The target is a BON domain-containing protein from an Acidobacteriota bacterium: MKNLILTLAMTAALVGCSNWNRATPAPLDNAATTAEVKKNLLSDSLTGIDVDTRDGVVTLSGHLPTRDARRTAVHDASKVKGVHRVVDNIAVP

The starting design is a 66-residue minibinder: SKEDIKKDALDFLENFTKESIRQGRRAAKAAASSGSIGKAAAIPELVPKNIKMAINITEDIIKILN

Here is the predicted structure of the unmutated complex.
């Protein structure tokens, strides 16, 4: 009986670490996603795009020279783990 | 080589971000355990600012290569 309770408590502590990560303030999770999106954009040499992330929703804003570049930027954002929506506010001439 | 510089800049951004978040999570956990609620609340604001700075530095490097 006590050994089973200790086993469950230790398992809950490991899940608690996962819950602690889930309970990590949203700014840290948003910052991680933003950095990953920006890394993908810069890997394709797409500069000048502001990236804002709120709870898996990534908003891209700024200017790109072509519709193909904008399309690439949206794909680069959508590839990031944890992104489930991309808002495309990129202006194209 | 431009490709080597670009790779190094992107690696810097990735590594800096991962380490900053890891250290921020550790510091927030330590502050919460010690009852330092003020520190635990402040850490989530500081780490994103540092990551934003690293993003800007990396982008400036890539702009030069473009």
């Amino acid at each position: 009986m006590k050994n089973l309770i200790l086993t469950l408590a230790m398992t809950a502590a490991l899940v608690g670490c996962s819950n602690w990560n889930r309970a990590t303030p949203a700014p840290l999770d948003n910052a991680a996603t933003t950095a990953e999106v920006k890394k993908n954009l810069l890997s394709d040499s797409l500069t000048g795009i502001d990236v804002d992330t709120r709870d898996g929703v990534v908003t891209l804003s700024g200017h790109l020279p072509t519709r193909d570049a904008r399309r690439t930027a949206v794909h680069d954002a959508s590839k990031v783990k944890g992104v489930h929506r991309v808002v495309d506010n990129i202006a194209v001439p | 080589s431009k490709e080597d510089i670009k790779k190094d800049a992107l690696d810097f951004l990735e590594n800096f971000t991962k380490e900053s978040i890891r250290q921020g999570r550790r510091a927030a956990k330590a502050a919460a355990s010690s009852g330092s609620i003020g520190k635990a609340a402040a850490i989530p604001e500081l780490v994103p600012k540092n990551i934003k700075m690293a993003i800007n530095i990396t982008e400036d490097i890539i702009k030069i290569l473009n």

The binder lays two helices across a mostly helical site. At one end, the target offers nonpolar Pro27 and Leu28. Its small Ala31, Ala32 and Ala35 fill the middle, followed by Lys38, Lys39, Leu42, Ser43 and a loop carrying Ser45, Thr47 and Gly48. All structures and binding outcomes here are computed predictions, not measurements.

## Variant 1: A30E

Q: Would A30E bind the target better or worse than the starting design?

A: Better, the model predicts, making it the running best. Neither alanine nor glutamate makes steady target contact from this spot on helix 1. The binder shifts and its Pro48 leaves target Pro27, but the contacts don't explain the gain.

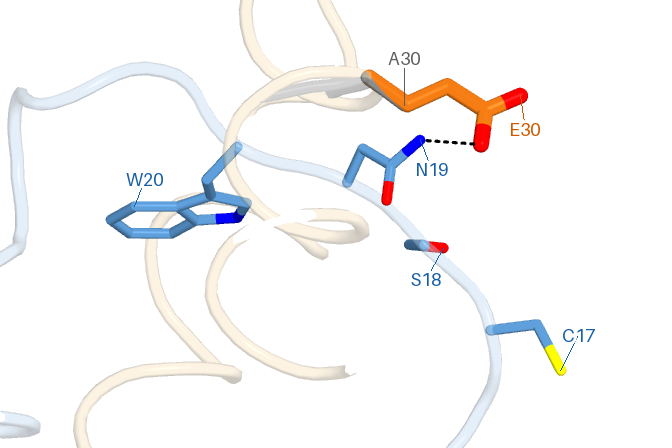
A30E near target Asn19 and Trp20, with the old binder overlaid on the new pose: old side chain gray, new orange, target residues blue. The close-ups each come from a single predicted structure, whose polar contacts are dashed; some don't hold up in repeat predictions, and the text doesn't count them.

## Variant 2: I21V/A28I

Q: Would I21V/A28I bind less well than the running best?

A: No, predicted binding improves, and both edits carry forward. On helix 1, the larger Ile28 reaches target Ala23, while the smaller Val21 eases off target Leu28 and Ala32. The binder resettles, bringing its Thr17, Pro48 and Ile51 against target Ala32, Pro27 and Ala31, respectively. This broader packing may help, though neither edit can take sole credit.

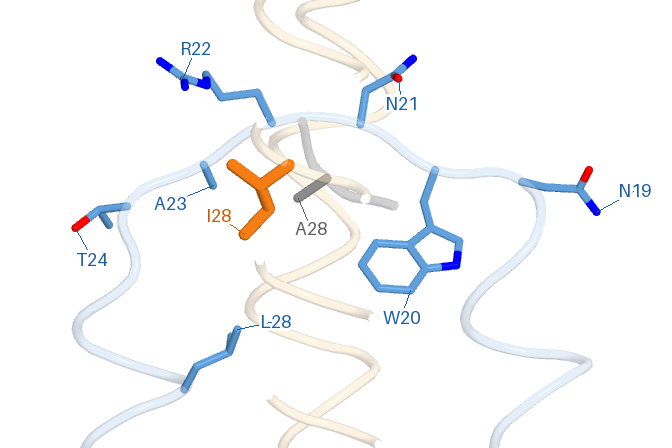
A28I beside target Ala23, Thr24 and Leu28.

## Variant 3: D8Q/I28Q

Q: In the model, does D8Q/I28Q tighten or loosen the complex?

A: It loosens it, so the running best stands. Binder Gln8 loses the salt bridge that aspartate makes with target Lys2, and polar Gln28 meets target Pro25 instead of Ala23. Losing either the charge pair or the hydrophobic side chain could be responsible.

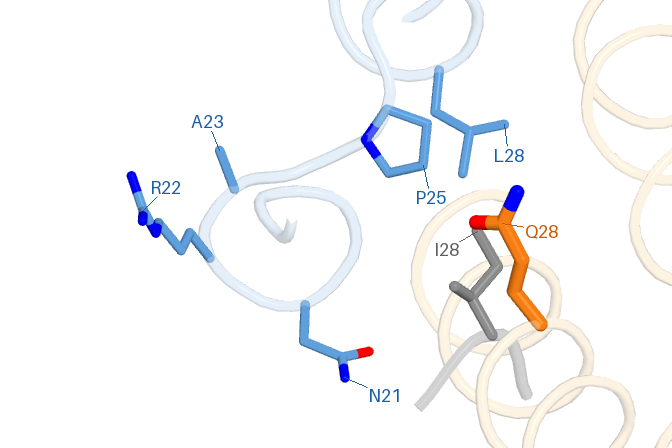
I28Q near target Ala23, Pro25 and Leu28.

## Variant 4: D8E/V47A

Q: Is predicted binding better after D8E/V47A, or not?

A: It's far worse, and the edits are dropped. On helix 2, Ala47 gives up valine's contact with target Leu28 and meets Trp20 in a shifted pose. Binder Glu8 keeps its charge but loses the bridge to target Lys2. Alanine may be too short to cover the leucine, though both losses could matter.

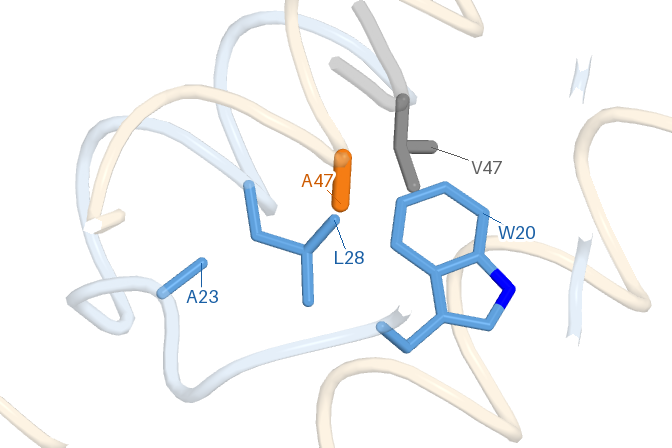
V47A with target Trp20, Ala23 and Leu28.

## Variant 5: S34A/P44I

Q: If we swap in S34A/P44I, does the binder hold on any differently?

A: Yes, it is predicted to hold better and becomes the running best. On helix 2, Ile44 keeps proline's contact with target Pro27 and trades Ala23 for Leu14. Binder Pro48 gains target Leu28, although binder Arg25 loses its salt bridge to target Asp29. Isoleucine plausibly suits both the helix and this greasy patch. Binder position 34 has no steady contact either way, but alanine could help by favoring a helix.

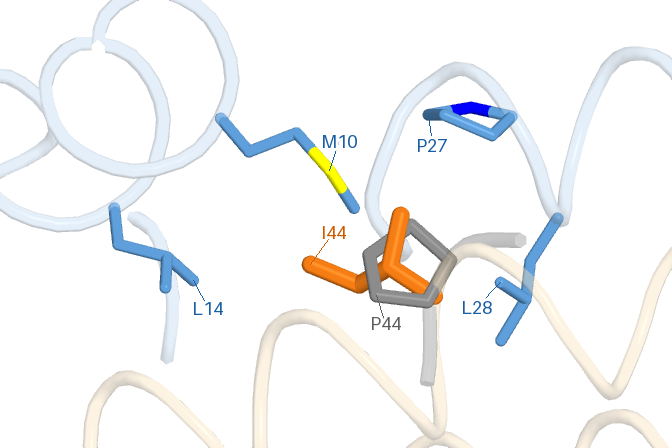
P44I among target Leu14, Pro27 and Leu28, with the old binder overlaid on the new pose.

## Variant 6: V47K/K63Y

Q: Would V47K/K63Y bind better or worse than the running best?

A: Far worse, by prediction, so neither edit stays. Binder Lys47 only grazes target Leu28, and binder Tyr63 only grazes target Thr47, where the old side chains sit snugly. The binder's Ile28 and Ile62 lose those same partners. A charge probably suits the leucine poorly, but both ends of the interface suffer.

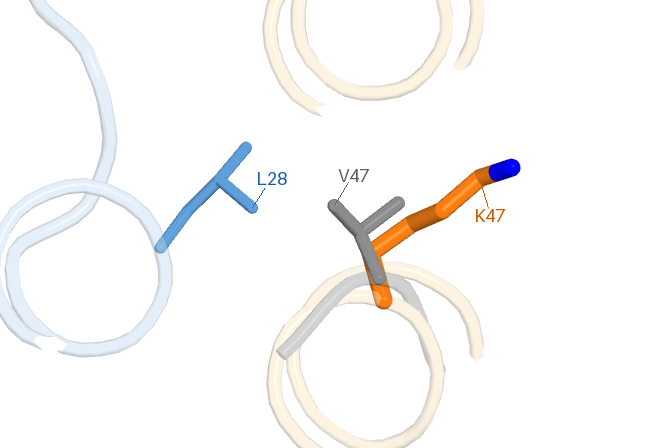
V47K beside target Leu28.

## Variant 7: K6R

Q: Would K6R bind less well than the running best?

A: No, about as well in the model, and it isn't adopted. On helix 1, Arg6 keeps the hydrogen bond to target Ser45 but loses lysine's packing and backbone hydrogen bond with target Ser43. Those two contacts appear dispensable here.

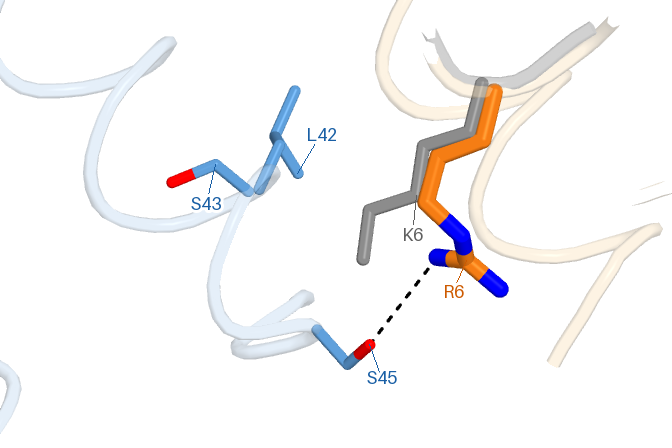
K6R near target Leu42, Ser43 and Ser45.

## Variant 8: T17W/R25Q

Q: Does T17W/R25Q tighten or loosen the modelled complex?

A: Neither, so the running best stands. Binder Trp17 keeps threonine's contacts with target Ala32 and Ala35 and adds Glu36 and Lys39. Binder Gln25 stays against target Thr24 and adds a hydrogen bond to the Ala23 backbone. More contact doesn't automatically improve predicted binding.

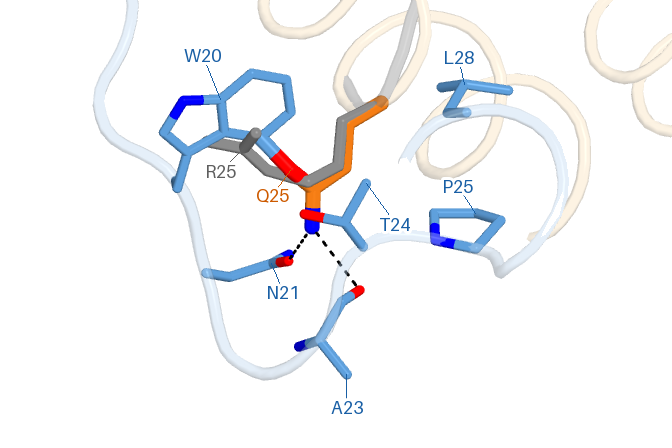
R25Q near target Ala23 and Thr24, with the old binder overlaid on the new pose.

## Variant 9: T17S/I55F

Q: Is predicted binding better after T17S/I55F?

A: No, it's much worse, and the pair is discarded. Binder Ser17 loses target Ala32 and scarcely reaches Ala35. On helix 2, Phe55 meets target Thr34, Ala35 and Lys38 just as isoleucine does, but binder Ile51 leaves target Ala31. The missing methyl group, the bulky ring or both may spoil the fit over these alanines.

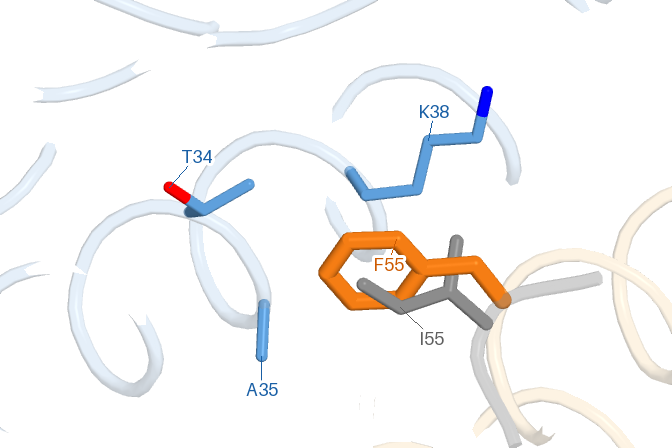
I55F against target Thr34, Ala35 and Lys38.

## Variant 10: L13I/I62Y

Q: With L13I/I62Y, does the binder hold on any differently?

A: Yes, its predicted hold weakens sharply, so neither edit stays. Binder Ile13 still meets target Lys39, while binder Tyr62 keeps target Leu42 but loses Thr47. The binder's Lys6 also lets go of target Ser43 and Ser45. Tyrosine may be too large beside this loop, though its effect isn't isolated.

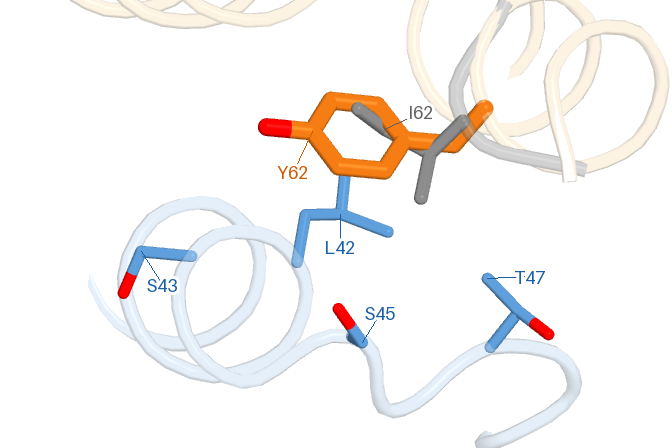
I62Y near target Leu42, Ser45 and Thr47.

## Variant 11: P48V/D60N

Q: Would P48V/D60N bind better or worse than the running best?

A: Neither; the prediction is about the same, and the edits aren't kept. On helix 2, Val48 retains target Pro27 and Ala31 but loses Leu28, which binder Ile44 picks up, perhaps compensating. Binder position 60 has no steady partner before or after.

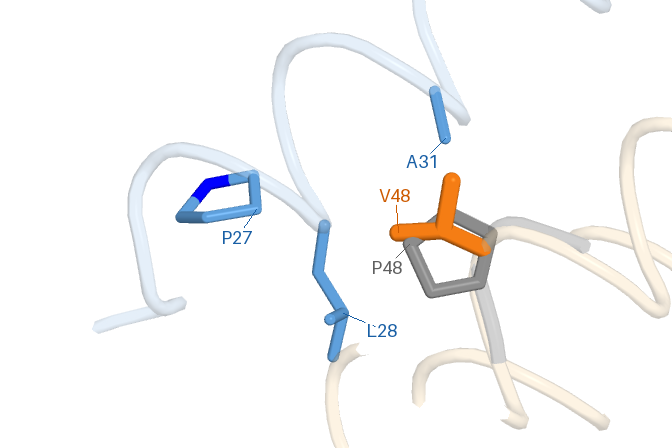
P48V with target Pro27, Leu28 and Ala31, the old binder overlaid on the new pose.

## Variant 12: I37S

Q: Would I37S bind less well than the running best?

A: No, it is expected to bind about as well, and the running best stands. Binder Ile37 only brushes target Leu14 and Val15, and serine makes no lasting contact, so there seems little to lose.

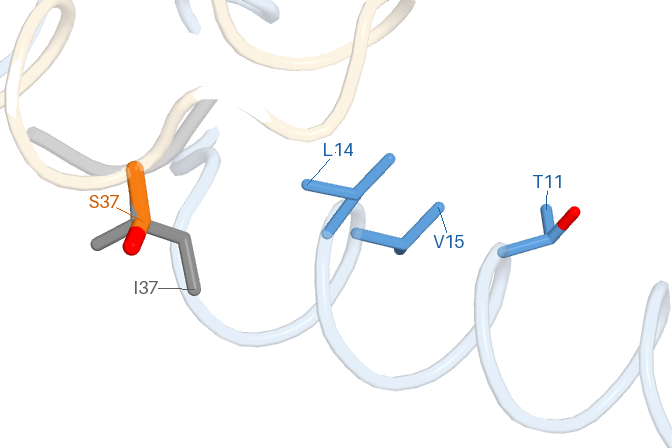
I37S near target Thr11, Leu14 and Val15.

## Variant 13: L13N/A41H

Q: In the model, does L13N/A41H tighten or loosen the complex?

A: It loosens it greatly, and the edits are dropped. Binder Leu13 rests against target Lys39, which asparagine hardly reaches. Binder His41 loses alanine's faint touch on target Leu14. Lysine's long hydrocarbon stem probably prefers a nonpolar neighbor, although the histidine may share the blame.

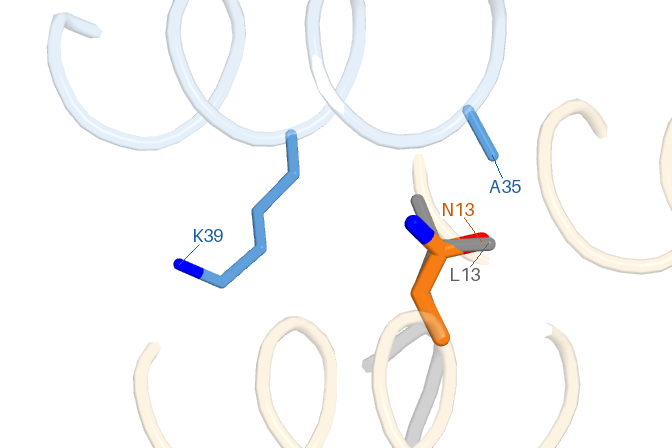
L13N beside target Ala35 and Lys39.

## Variant 14: L10D

Q: Is predicted binding better after L10D, or not?

A: It's far worse, so leucine stays. On helix 1, Leu10 nestles among target Lys39, Leu42 and Ser43. Aspartate gains a salt bridge to that lysine and a hydrogen bond to the serine but loses the leucine, and binder Lys6 slips off target Ser43. The new polar bonds apparently cannot repay the lost hydrophobic packing.

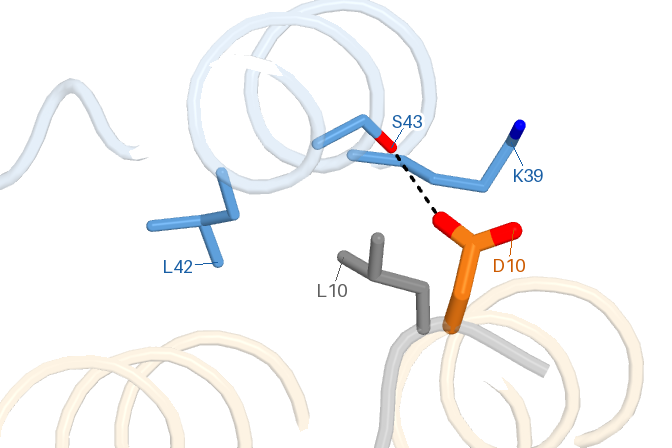
L10D among target Lys39, Leu42 and Ser43.

## Variant 15: E59D/N66Y

Q: If we swap in E59D/N66Y, does the hold change?

A: Yes, the modelled hold is much weaker, and the pair is rejected. Like glutamate, binder Asp59 touches target Leu42 and Thr47, pairs with Lys38 and hydrogen-bonds to the Gly48 backbone. At the binder's tip, Tyr66 skims target Ser45, where asparagine also skims Thr47. The pose moves, but these similar contacts leave the drop unexplained.

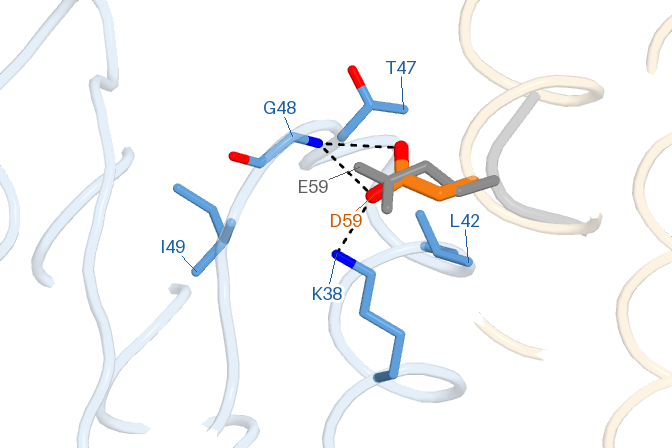
E59D with target Lys38, Leu42, Thr47 and Gly48.

## Variant 16: E14R/A41I

Q: Would E14R/A41I bind better or worse than the running best?

A: About the same, the model says, so nothing carries forward. Binder Arg14 still leans on target Lys39 without glutamate's salt bridge, and binder Ile41 loses a marginal contact with target Leu14. This charge pair seems optional.

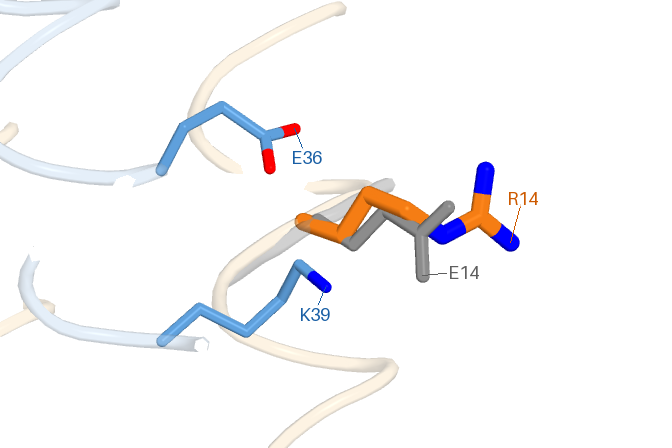
E14R near target Glu36 and Lys39.

## Variant 17: L10F/V47S

Q: Would L10F/V47S bind less well than the running best?

A: Yes, far less well by prediction, and neither edit stays. Binder Phe10 keeps target Leu42 and Ser43 but loses Lys39, and binder Lys6 loses its hydrogen bonds. The binder's small, polar Ser47 nearly loses target Leu28. Either change could disturb a close nonpolar fit.

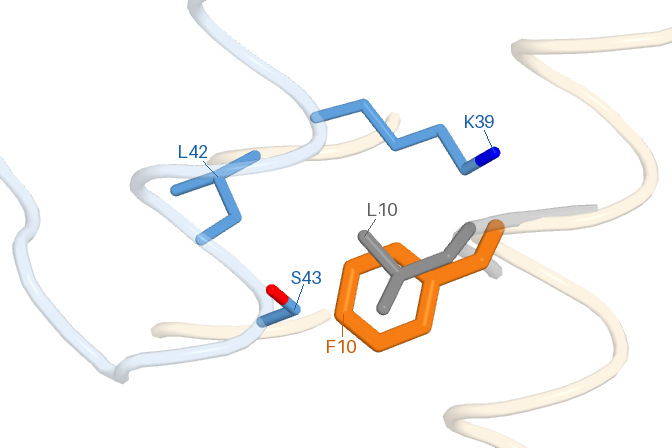
L10F among target Lys39, Leu42 and Ser43.

## What this target wants

The overall best carries I21V/A28I/A30E/S34A/P44I and is predicted to bind far better than the start: SKEDIKKDALDFLENFTKESVRQGRRAIKEAASAGSIGKAAAIIELVPKNIKMAINITEDIIKILN

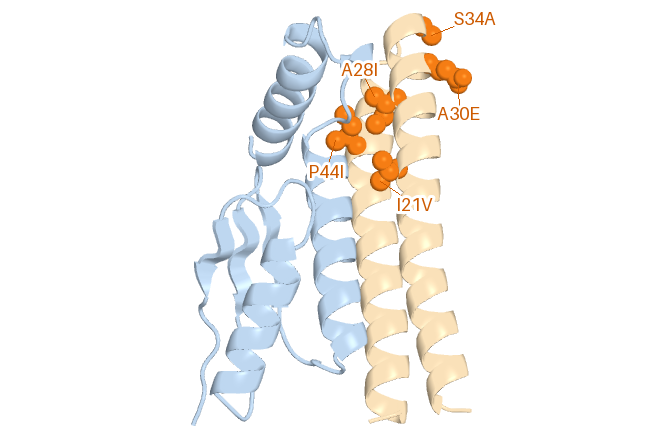
The final complex, target pale blue and binder pale orange, with side chains that differ from the start as orange spheres.

The predictions favor medium-sized nonpolar side chains along both binder helices. At one end, binder Ile28, Ile44 and Val47 cover the target's Leu14, Pro27 and Leu28 patch. In the middle, binder Thr17, Ile51 and Ile55 lie over the target's alanines. At the other end, binder Leu10, Leu13 and Ile62 cover target Lys39 and Leu42, while binder Glu59 pairs with target Lys38. The evidence is cleanest for binder Leu10, since most other edits come in pairs.

The predictions tolerate change at binder positions 6, 14, 25, 37, 48 and 60, and even tryptophan at 17. They disfavor aspartate at 10, despite its new salt bridge. With the caution that paired edits require, they also argue against polar replacements at 13 and 28, alanine, serine or lysine at 47, aromatic rings at 10, 55 and 62, and shorter side chains at 17 and 59.